Nanobody design against the RNA polymerase omega subunit

A methionine in a loop, flanked by acidic residues, marks this site on the omega subunit of DNA-directed RNA polymerase from Shewanella frigidimarina. The binder is a 115-residue nanobody, numbered sequentially along its chain. All structures and binding effects described here come from computed models, with nothing measured.

Target sequence: MARVTVEDAVNKIGNRFDMILVAARRARQIAVQGKEPMVDEMNDKPTVVALREIELGLVTSNTLDADERQTVREREAAEIAAVAAIAEGRVL

Starting nanobody: QVQLQESGGGLVQAGGSLRLSCAASGSTISDYPVTWYRQAPGKQREWVATMNSEGRTEYASSVEGRFTLSRDNAKNTVYLQMNSLKPEDTAVYYCNLNVDGRQYWGQGTQVTVSS

The predicted pose of the binder on its target:
Amino acid sequence: MARVTVEDAVNKIGNRFDMILVAARRARQIAVQGKEPMVDEMNDKPTVVALREIELGLVTSNTLDADERQTVREREAAEIAAVAAIAEGRVL
Amino acid sequence: QVQLQESGGGLVQAGGSLRLSCAASGSTISDYPVTWYRQAPGKQREWVATMNSEGRTEYASSVEGRFTLSRDNAKNTVYLQMNSLKPEDTAVYYCNLNVDGRQYWGQGTQVTVSS
């Protein structure tokens, strides 16, 4: 007979908290940042939409981190291009 | 380097059909979620359909029953079969591959449905 341990309970609780945090972060992307959902919204709250995305394996903490890193890289590239444009247009 | 190429767009009469293709290089398309979006002039881009890495599909209510996702792993390609097309389906269609959170986009393919 398998015993349920404190470690088993903590792992389940930890995984639930991780899922809630991922859903909340994704819901903010949809609701505040205007990011496009990857599933049918079905007039659901953004957190419900996010949970459906997570169930389908479309969203994890890793995917959210990578998306944010890509946003930072795009911002840096735009800043570099803007600086280069100023240097070329130095008629000021 | 991951690249996506959409093709198969064009002009078609209402009630007609088109098959869009999204061919990938630099990554295995079947290992990652693929999503189609579309953008009509003057509108925000909208979600159309998603296939997850396990092959499960979800469709926007506006296209369900008319559009079908499939894939050919030997050709590293995802297809969007579009049947019973309506003028409201007129848009640029974009394929998106989500490689562990990194988003890769094709250039888009124009679909125009005349009444």
């Amino acid at each position: 007979m398998a015993r349920v341990t404190v470690e088993d309970a903590v792992n389940k609780i930890g995984n639930r908290f991780d899922m809630i945090l991922v859903a909340a972060r994704r819901a903010r992307q949809i609701a505040v940042q205007g990011k496009e959902p990857m599933v049918d919204e079905m007039n659901d709250k953004p957190t419900v939409v996010a949970l459906r995305e997570i169930e389908l394996g479309l969203v994890t903490s890793n995917t959210l981190d990578a998306d944010e890193r890509q946003t930072v890289r795009e911002r840096e590239a735009a800043e570099i291009a803007a600086v280069a444009a100023i240097a070329e247009g130095r008629v000021l | 380097q991951v690249q996506l190429q959409e093709s198969g767009g064009g002009l078609v009469q209402a009630g007609g059909s088109l098959r869009l293709s999204c061919a990938a290089s630099g990554s295995t398309i079947s290992d990652y979620p693929v999503t189609w979006y579309r953008q009509a002039p003057g509108k925000q881009r909208e979600w159309v359909a998603t296939m997850n890495s396990e092959g499960r599909t979800e469709y926007a209510s506006s296209v369900e029953g008319r559009f079908t996702l499939s894939r050919d792993n030997a050709k590293n390609t995802v297809y969007l079969q579009m049947n019973s097309l309506k003028p409201e389906d007129t848009a640029v269609y974009y394929c998106n591959l989500n490689v562990d959170g990194r988003q890769y986009w094709g250039q888009g393919t124009q679909v125009t449905v005349s009444s």

At the start, the nanobody's framework meets the target's loop: Y37 and R45 contact target E36, and W47 lies along target M38, V39 and D40. CDR1 and CDR2 reach target L56 and L58. Each trial makes replacements in the nanobody and is compared with the baseline, the best design so far.

Trial 1. What does T50N do in CDR2, where the threonine hydrogen-bonds to the backbone of target M38 and rests against target L58?

Result: Predicted affinity is essentially unchanged, and the baseline stays. N50 keeps the L58 contact but loses the hydrogen bond. New contacts elsewhere, including a salt bridge from binder R102 to target E74, may offset the loss.

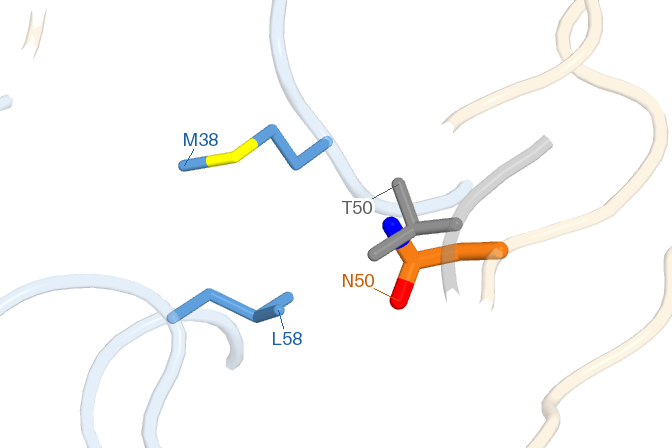
T50N beside target M38 and L58, with the old side chain gray, the new one orange and target residues blue. These views use one predicted model apiece and draw its polar contacts as dashes; some don't hold up in repeat predictions, and the text doesn't count them.

Trial 2. CDR2 residue N52 hydrogen-bonds to the backbone of target L56. How does N52I fare?

Result: The replacement is predicted to weaken binding, and the nanobody has no reliable placement on the target. An isoleucine side chain cannot form hydrogen bonds, so the polar link to the backbone probably matters more than extra hydrophobic surface near the leucine.

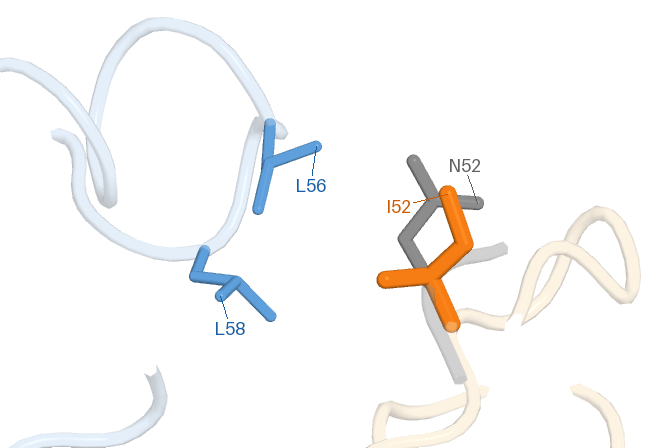
N52I with target L56 and L58.

Trial 3. What follows from T50I/G101V? T50 contacts target M38 and L58, while G101 in CDR3 only grazes target T63, A66 and D67.

Result: The calculation disfavors the pair and finds no dependable binding arrangement. Both new side chains are nonpolar and branch close to the backbone, which may fit poorly here, but their effects cannot be separated.

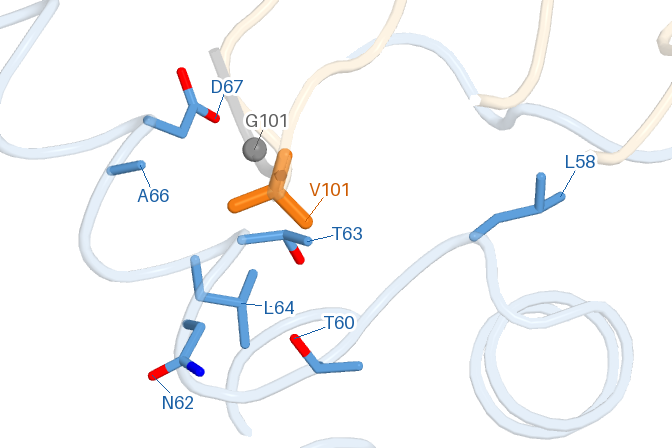
G101V laid onto the baseline pose, near target T63, L64, A66 and D67.

Trial 4. N52V/G101R changes the asparagine bonded to target L56 and the glycine that skims target T63, A66 and D67. What is the effect?

Result: Predicted affinity decreases sharply, leaving the complex uncertain. Valine, like isoleucine, cannot supply the side-chain hydrogen bond at 52. The long, charged arginine may add a difficulty of its own.

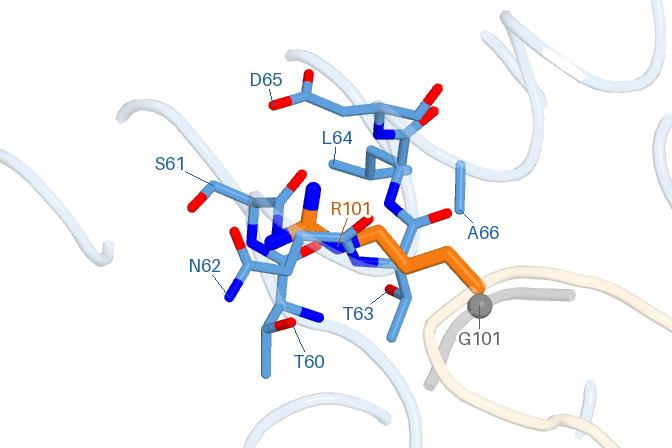
G101R laid onto the baseline pose, along target residues T60 to A66.

Trial 5. CDR2 residue E58 lies against target L56, and CDR3 residue R102 sits near the like charge of target R73. What does E58W/R102Y do?

Result: The pair is computed to be unfavorable, with no trustworthy docking. Tyrosine removes a possible repulsion, but any benefit may be outweighed by the difficulty of fitting aromatic rings at one or both positions.

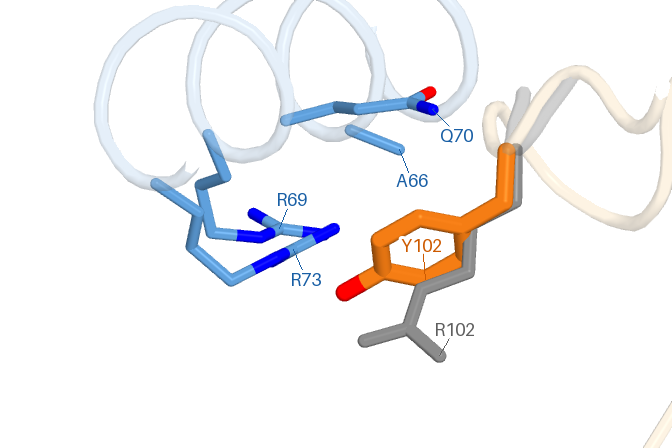
R102Y laid onto the baseline pose, near target A66, R69, Q70 and R73.

Trial 6. How does CDR1 respond to P33K/T35S, given that P33 rests on target L58 and T35 just brushes target M38?

Result: Binding is predicted to weaken greatly, and the model cannot settle on a placement. Lysine brings a charge toward a hydrophobic patch and gives up proline's rigidity, while serine offers even less surface to M38. Either could contribute.

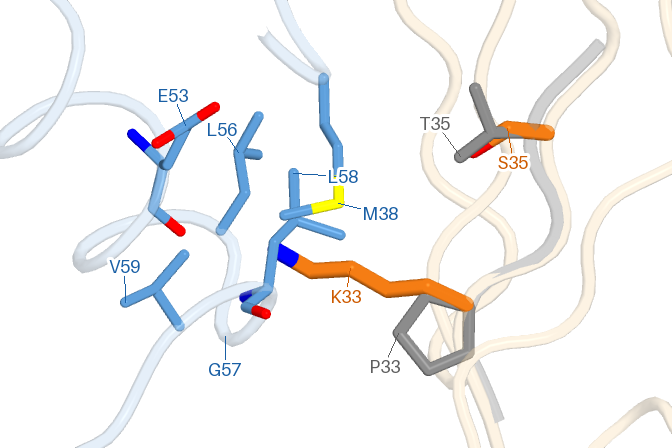
P33K/T35S laid onto the baseline pose, near target M38, L56, L58 and V59.

Trial 7. What about P33T/D100L, which replaces the proline against target L58 and a CDR3 aspartate in faint contact with target N62, T63 and A66?

Result: This variant is strongly disfavored by the calculation and yields no credible complex. Losing P33 is common to this trial and the previous one, suggesting that its compact ring suits L58, though neither trial isolates it.

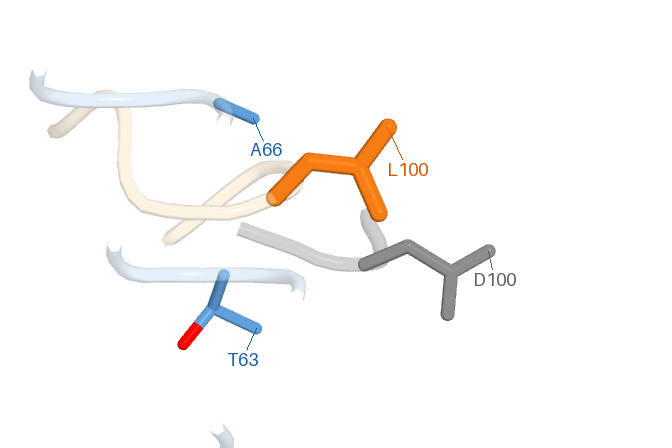
D100L with target T63 and A66.

Trial 8. E58Q/D100N turns two acids into amides, one lying against target L56 and the other at the fringe of target N62, T63 and A66. How does it compare?

Result: The calculation finds little difference, so the baseline stays. Q58 still meets L56, and N100 lightly touches target T63, A66 and D67. The amides preserve size and shape, and neither negative charge appears essential in this setting.

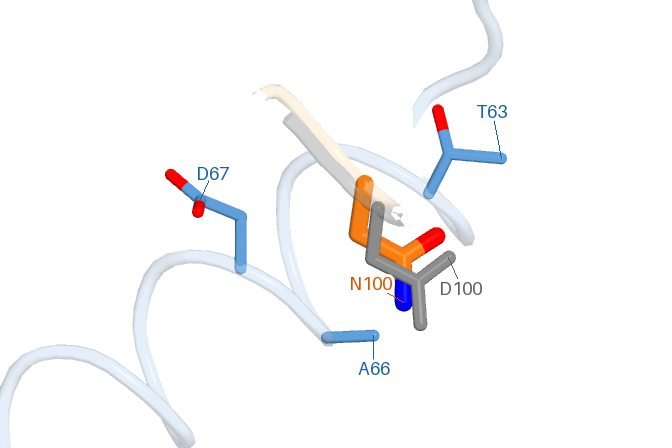
D100N near target T63, A66 and D67, with the old binder laid onto the new pose.

Trial 9. What happens with T35Q alone, where the CDR1 threonine hardly reaches target M38?

Result: Predicted affinity increases, and T35Q enters the baseline. Q35 now lies firmly against M38, probably because its longer side chain spans a gap that threonine leaves open. Binder N98 also meets M38, and binder R102 gains a salt bridge to target D67 and a hydrogen bond to target T71.

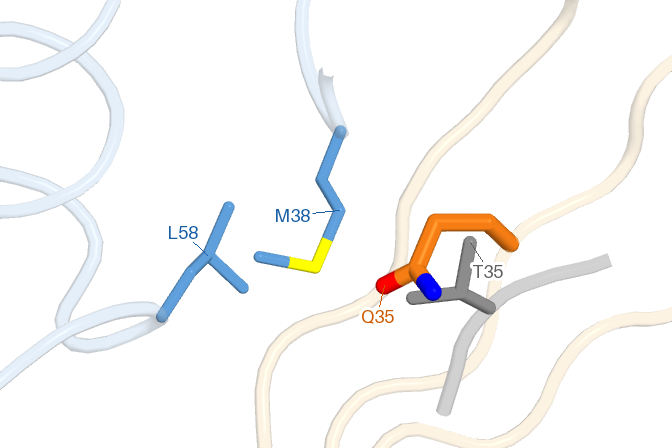
T35Q with target M38 and L58.

Trial 10. Q35 contacts target M38, while CDR2 residue R56 forms a salt bridge with target E55 and leans on target L56. What does Q35N/R56Q do?

Result: The pair is computed to be highly unfavorable, and the binding geometry becomes uncertain. Asparagine has less reach toward M38, and glutamine cannot keep the salt bridge, so either loss could be responsible.

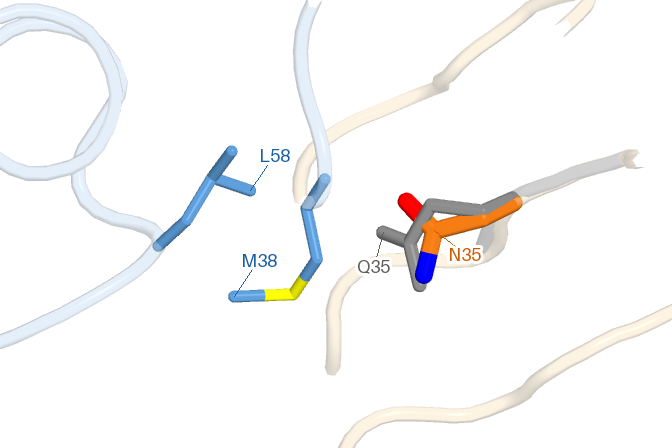
Q35N laid onto the baseline pose, near target M38 and L58.

Trial 11. How does G101S/R102S fare? G101 grazes target T63 and D67. In this baseline R102 pairs with target D67 and E74, lies along Q70, and hydrogen-bonds to T71 and the D67 backbone.

Result: Predicted affinity decreases steeply, with no reliable model of the complex. Serine has neither the charge nor the length to reproduce the arginine's network on this acidic helix, making R102S the likelier cause.

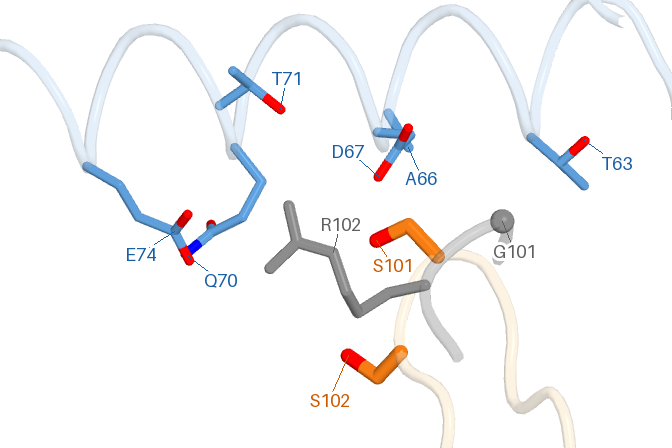
G101S/R102S with target T63, A66, D67, Q70, T71 and E74.

Trial 12. What is the effect of E58F on its own, at the glutamate resting against target L56?

Result: The calculation strongly disfavors it and cannot place the nanobody with assurance. A neighboring leucine might seem to invite a hydrophobic ring, but together with the tryptophan variant, this suggests that the position accommodates a slim, flexible side chain more readily.

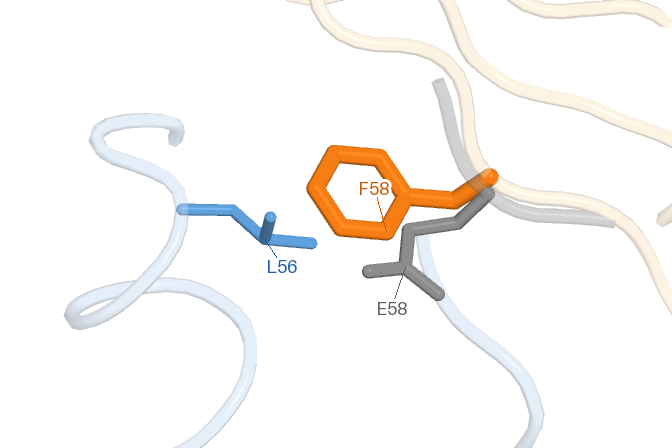
E58F laid onto the baseline pose, beside target L56.

Trial 13. E58Q/Q103R changes the residue against target L56 and a CDR3 glutamine that just brushes target E36 and M38. What follows?

Result: Binding is predicted to weaken markedly, and no dependable arrangement emerges. E58Q was tolerated in trial 8, which points toward Q103R, although the baseline has since changed. The contacts do not explain why an arginine near acidic E36 would fare poorly.

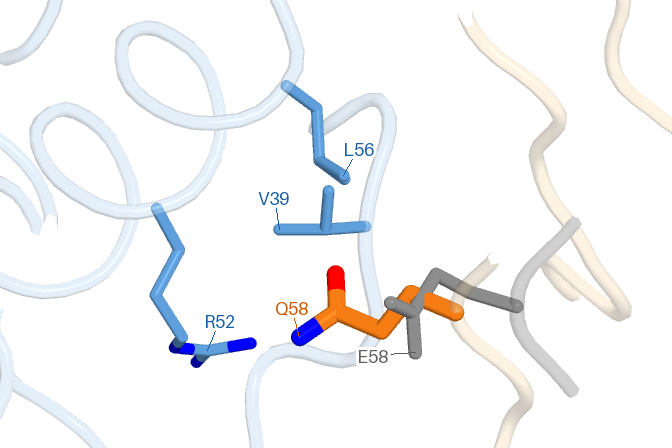
E58Q with target V39, R52 and L56.

Trial 14. What does Q35M/G101S do, with Q35 set against target M38 and G101 only skimming target T63 and D67?

Result: The pair is favored by the calculation and joins the baseline. M35 keeps the M38 contact, now between two flexible nonpolar side chains. S101 hydrogen-bonds to target T63 and nestles against T63 and L64, while binder D100 settles against target A66. Either replacement may supply the gain, but serine is evidently acceptable at 101, which strengthens the suspicion of R102S in trial 11.

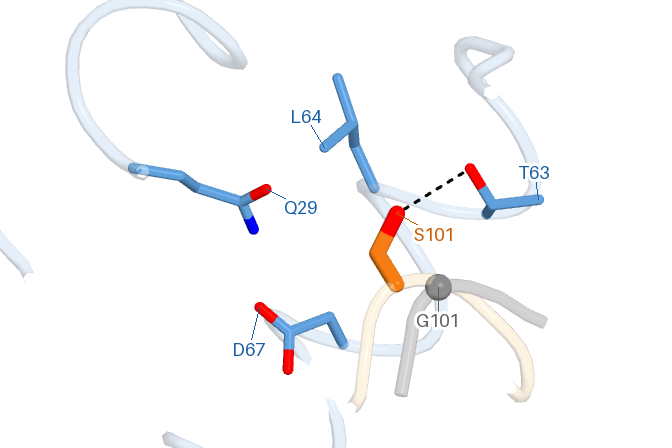
G101S with target Q29, T63, L64 and D67.

Trial 15. S101 contacts target T63 and L64, and R102 contacts target D67, Q70 and E74. How does S101N/R102T compare?

Result: The predicted loss of affinity is large. N101 touches D67 in place of T63 and L64, and T102 makes no lasting contact with the target. Losing the arginine's salt bridges probably accounts for much of this, though the serine's hydrogen bond disappears too.

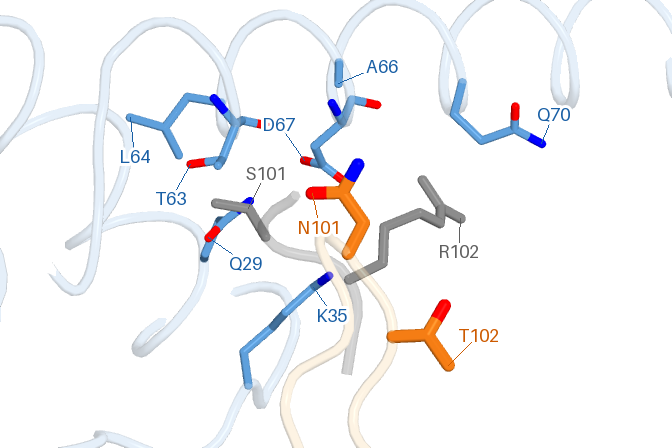
S101N/R102T with target T63, L64, D67, Q70 and their neighbors.

Trial 16. What comes of S101Q/Q103D? S101 hydrogen-bonds to target T63 and meets L64, while Q103 now lies against target E36 and hydrogen-bonds to its backbone.

Result: The pair is predicted to strengthen binding and is carried forward. Q101 keeps a hydrogen bond to T63, fits among target Q29, V59, T63, L64 and D67, and adds a backbone hydrogen bond with target K35. D103 retains only slight contact with E36. Binder P33 gains contact with target M38, and R102 lies less closely against D67. Glutamine's reach across the site is the likelier source of the gain, although it is not tested alone.

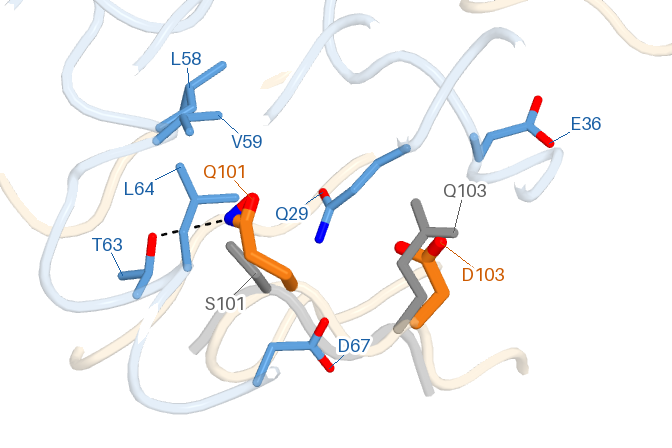
S101Q/Q103D with target Q29, E36, V59, T63, L64 and D67.

Trial 17. CDR3 residue N98 sits against target M38. What does N98Y do?

Result: Tyrosine is computed to be very unfavorable, and the nanobody's position becomes unreliable. Binder P33, M35 and W47 already surround M38, so there is probably too little room for another ring.

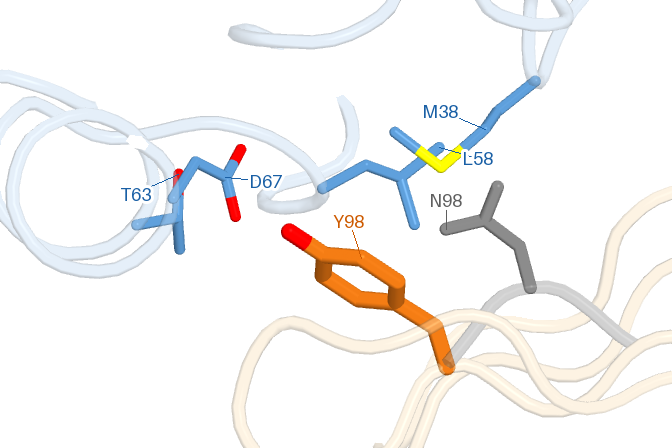
N98Y with target M38, L58, T63 and D67.

The best design is the one from trial 16, which differs from the start by T35M/G101Q/Q103D. The calculation favors it far above the starting nanobody and models its interface with confidence.

Final nanobody: QVQLQESGGGLVQAGGSLRLSCAASGSTISDYPVMWYRQAPGKQREWVATMNSEGRTEYASSVEGRFTLSRDNAKNTVYLQMNSLKPEDTAVYYCNLNVDQRDYWGQGTQVTVSS

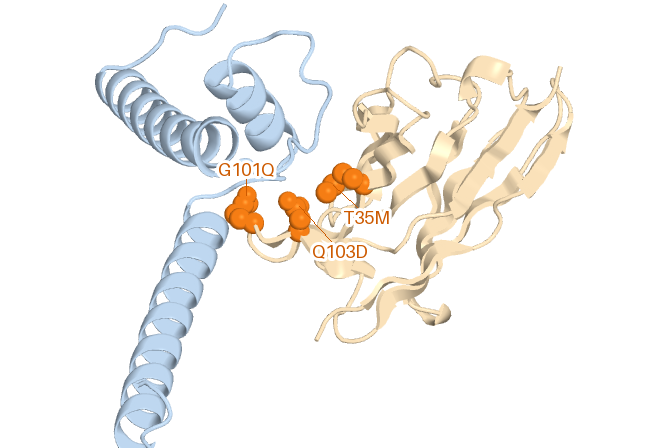
The whole final complex, with the target pale blue, the binder pale orange and side chains that differ from the start as orange spheres.

What does this target want from a binder? The predictions favor close coverage of target M38 by binder P33, W47, a modest side chain such as asparagine at 98, and a long, unbranched one at 35, either glutamine or methionine. Framework residues Y37, R45 and W105 hold target E36 in the model, though they are not varied here.

Around target E55, L56 and L58, the predictions favor keeping the hydrogen-bonding N52, the positive R56, a small polar residue at 50, and glutamate or possibly glutamine at 58. In CDR3 they favor glutamine at 101, reaching target T63 and its neighbors, and arginine at 102, pairing with target D67 and E74.

The clearest things to avoid, each disfavored on its own, are isoleucine at 52, phenylalanine at 58 and tyrosine at 98. Replacing P33, R56 or R102, or placing arginine at 103, also accompanies weaker predicted binding, but that evidence comes only from paired replacements.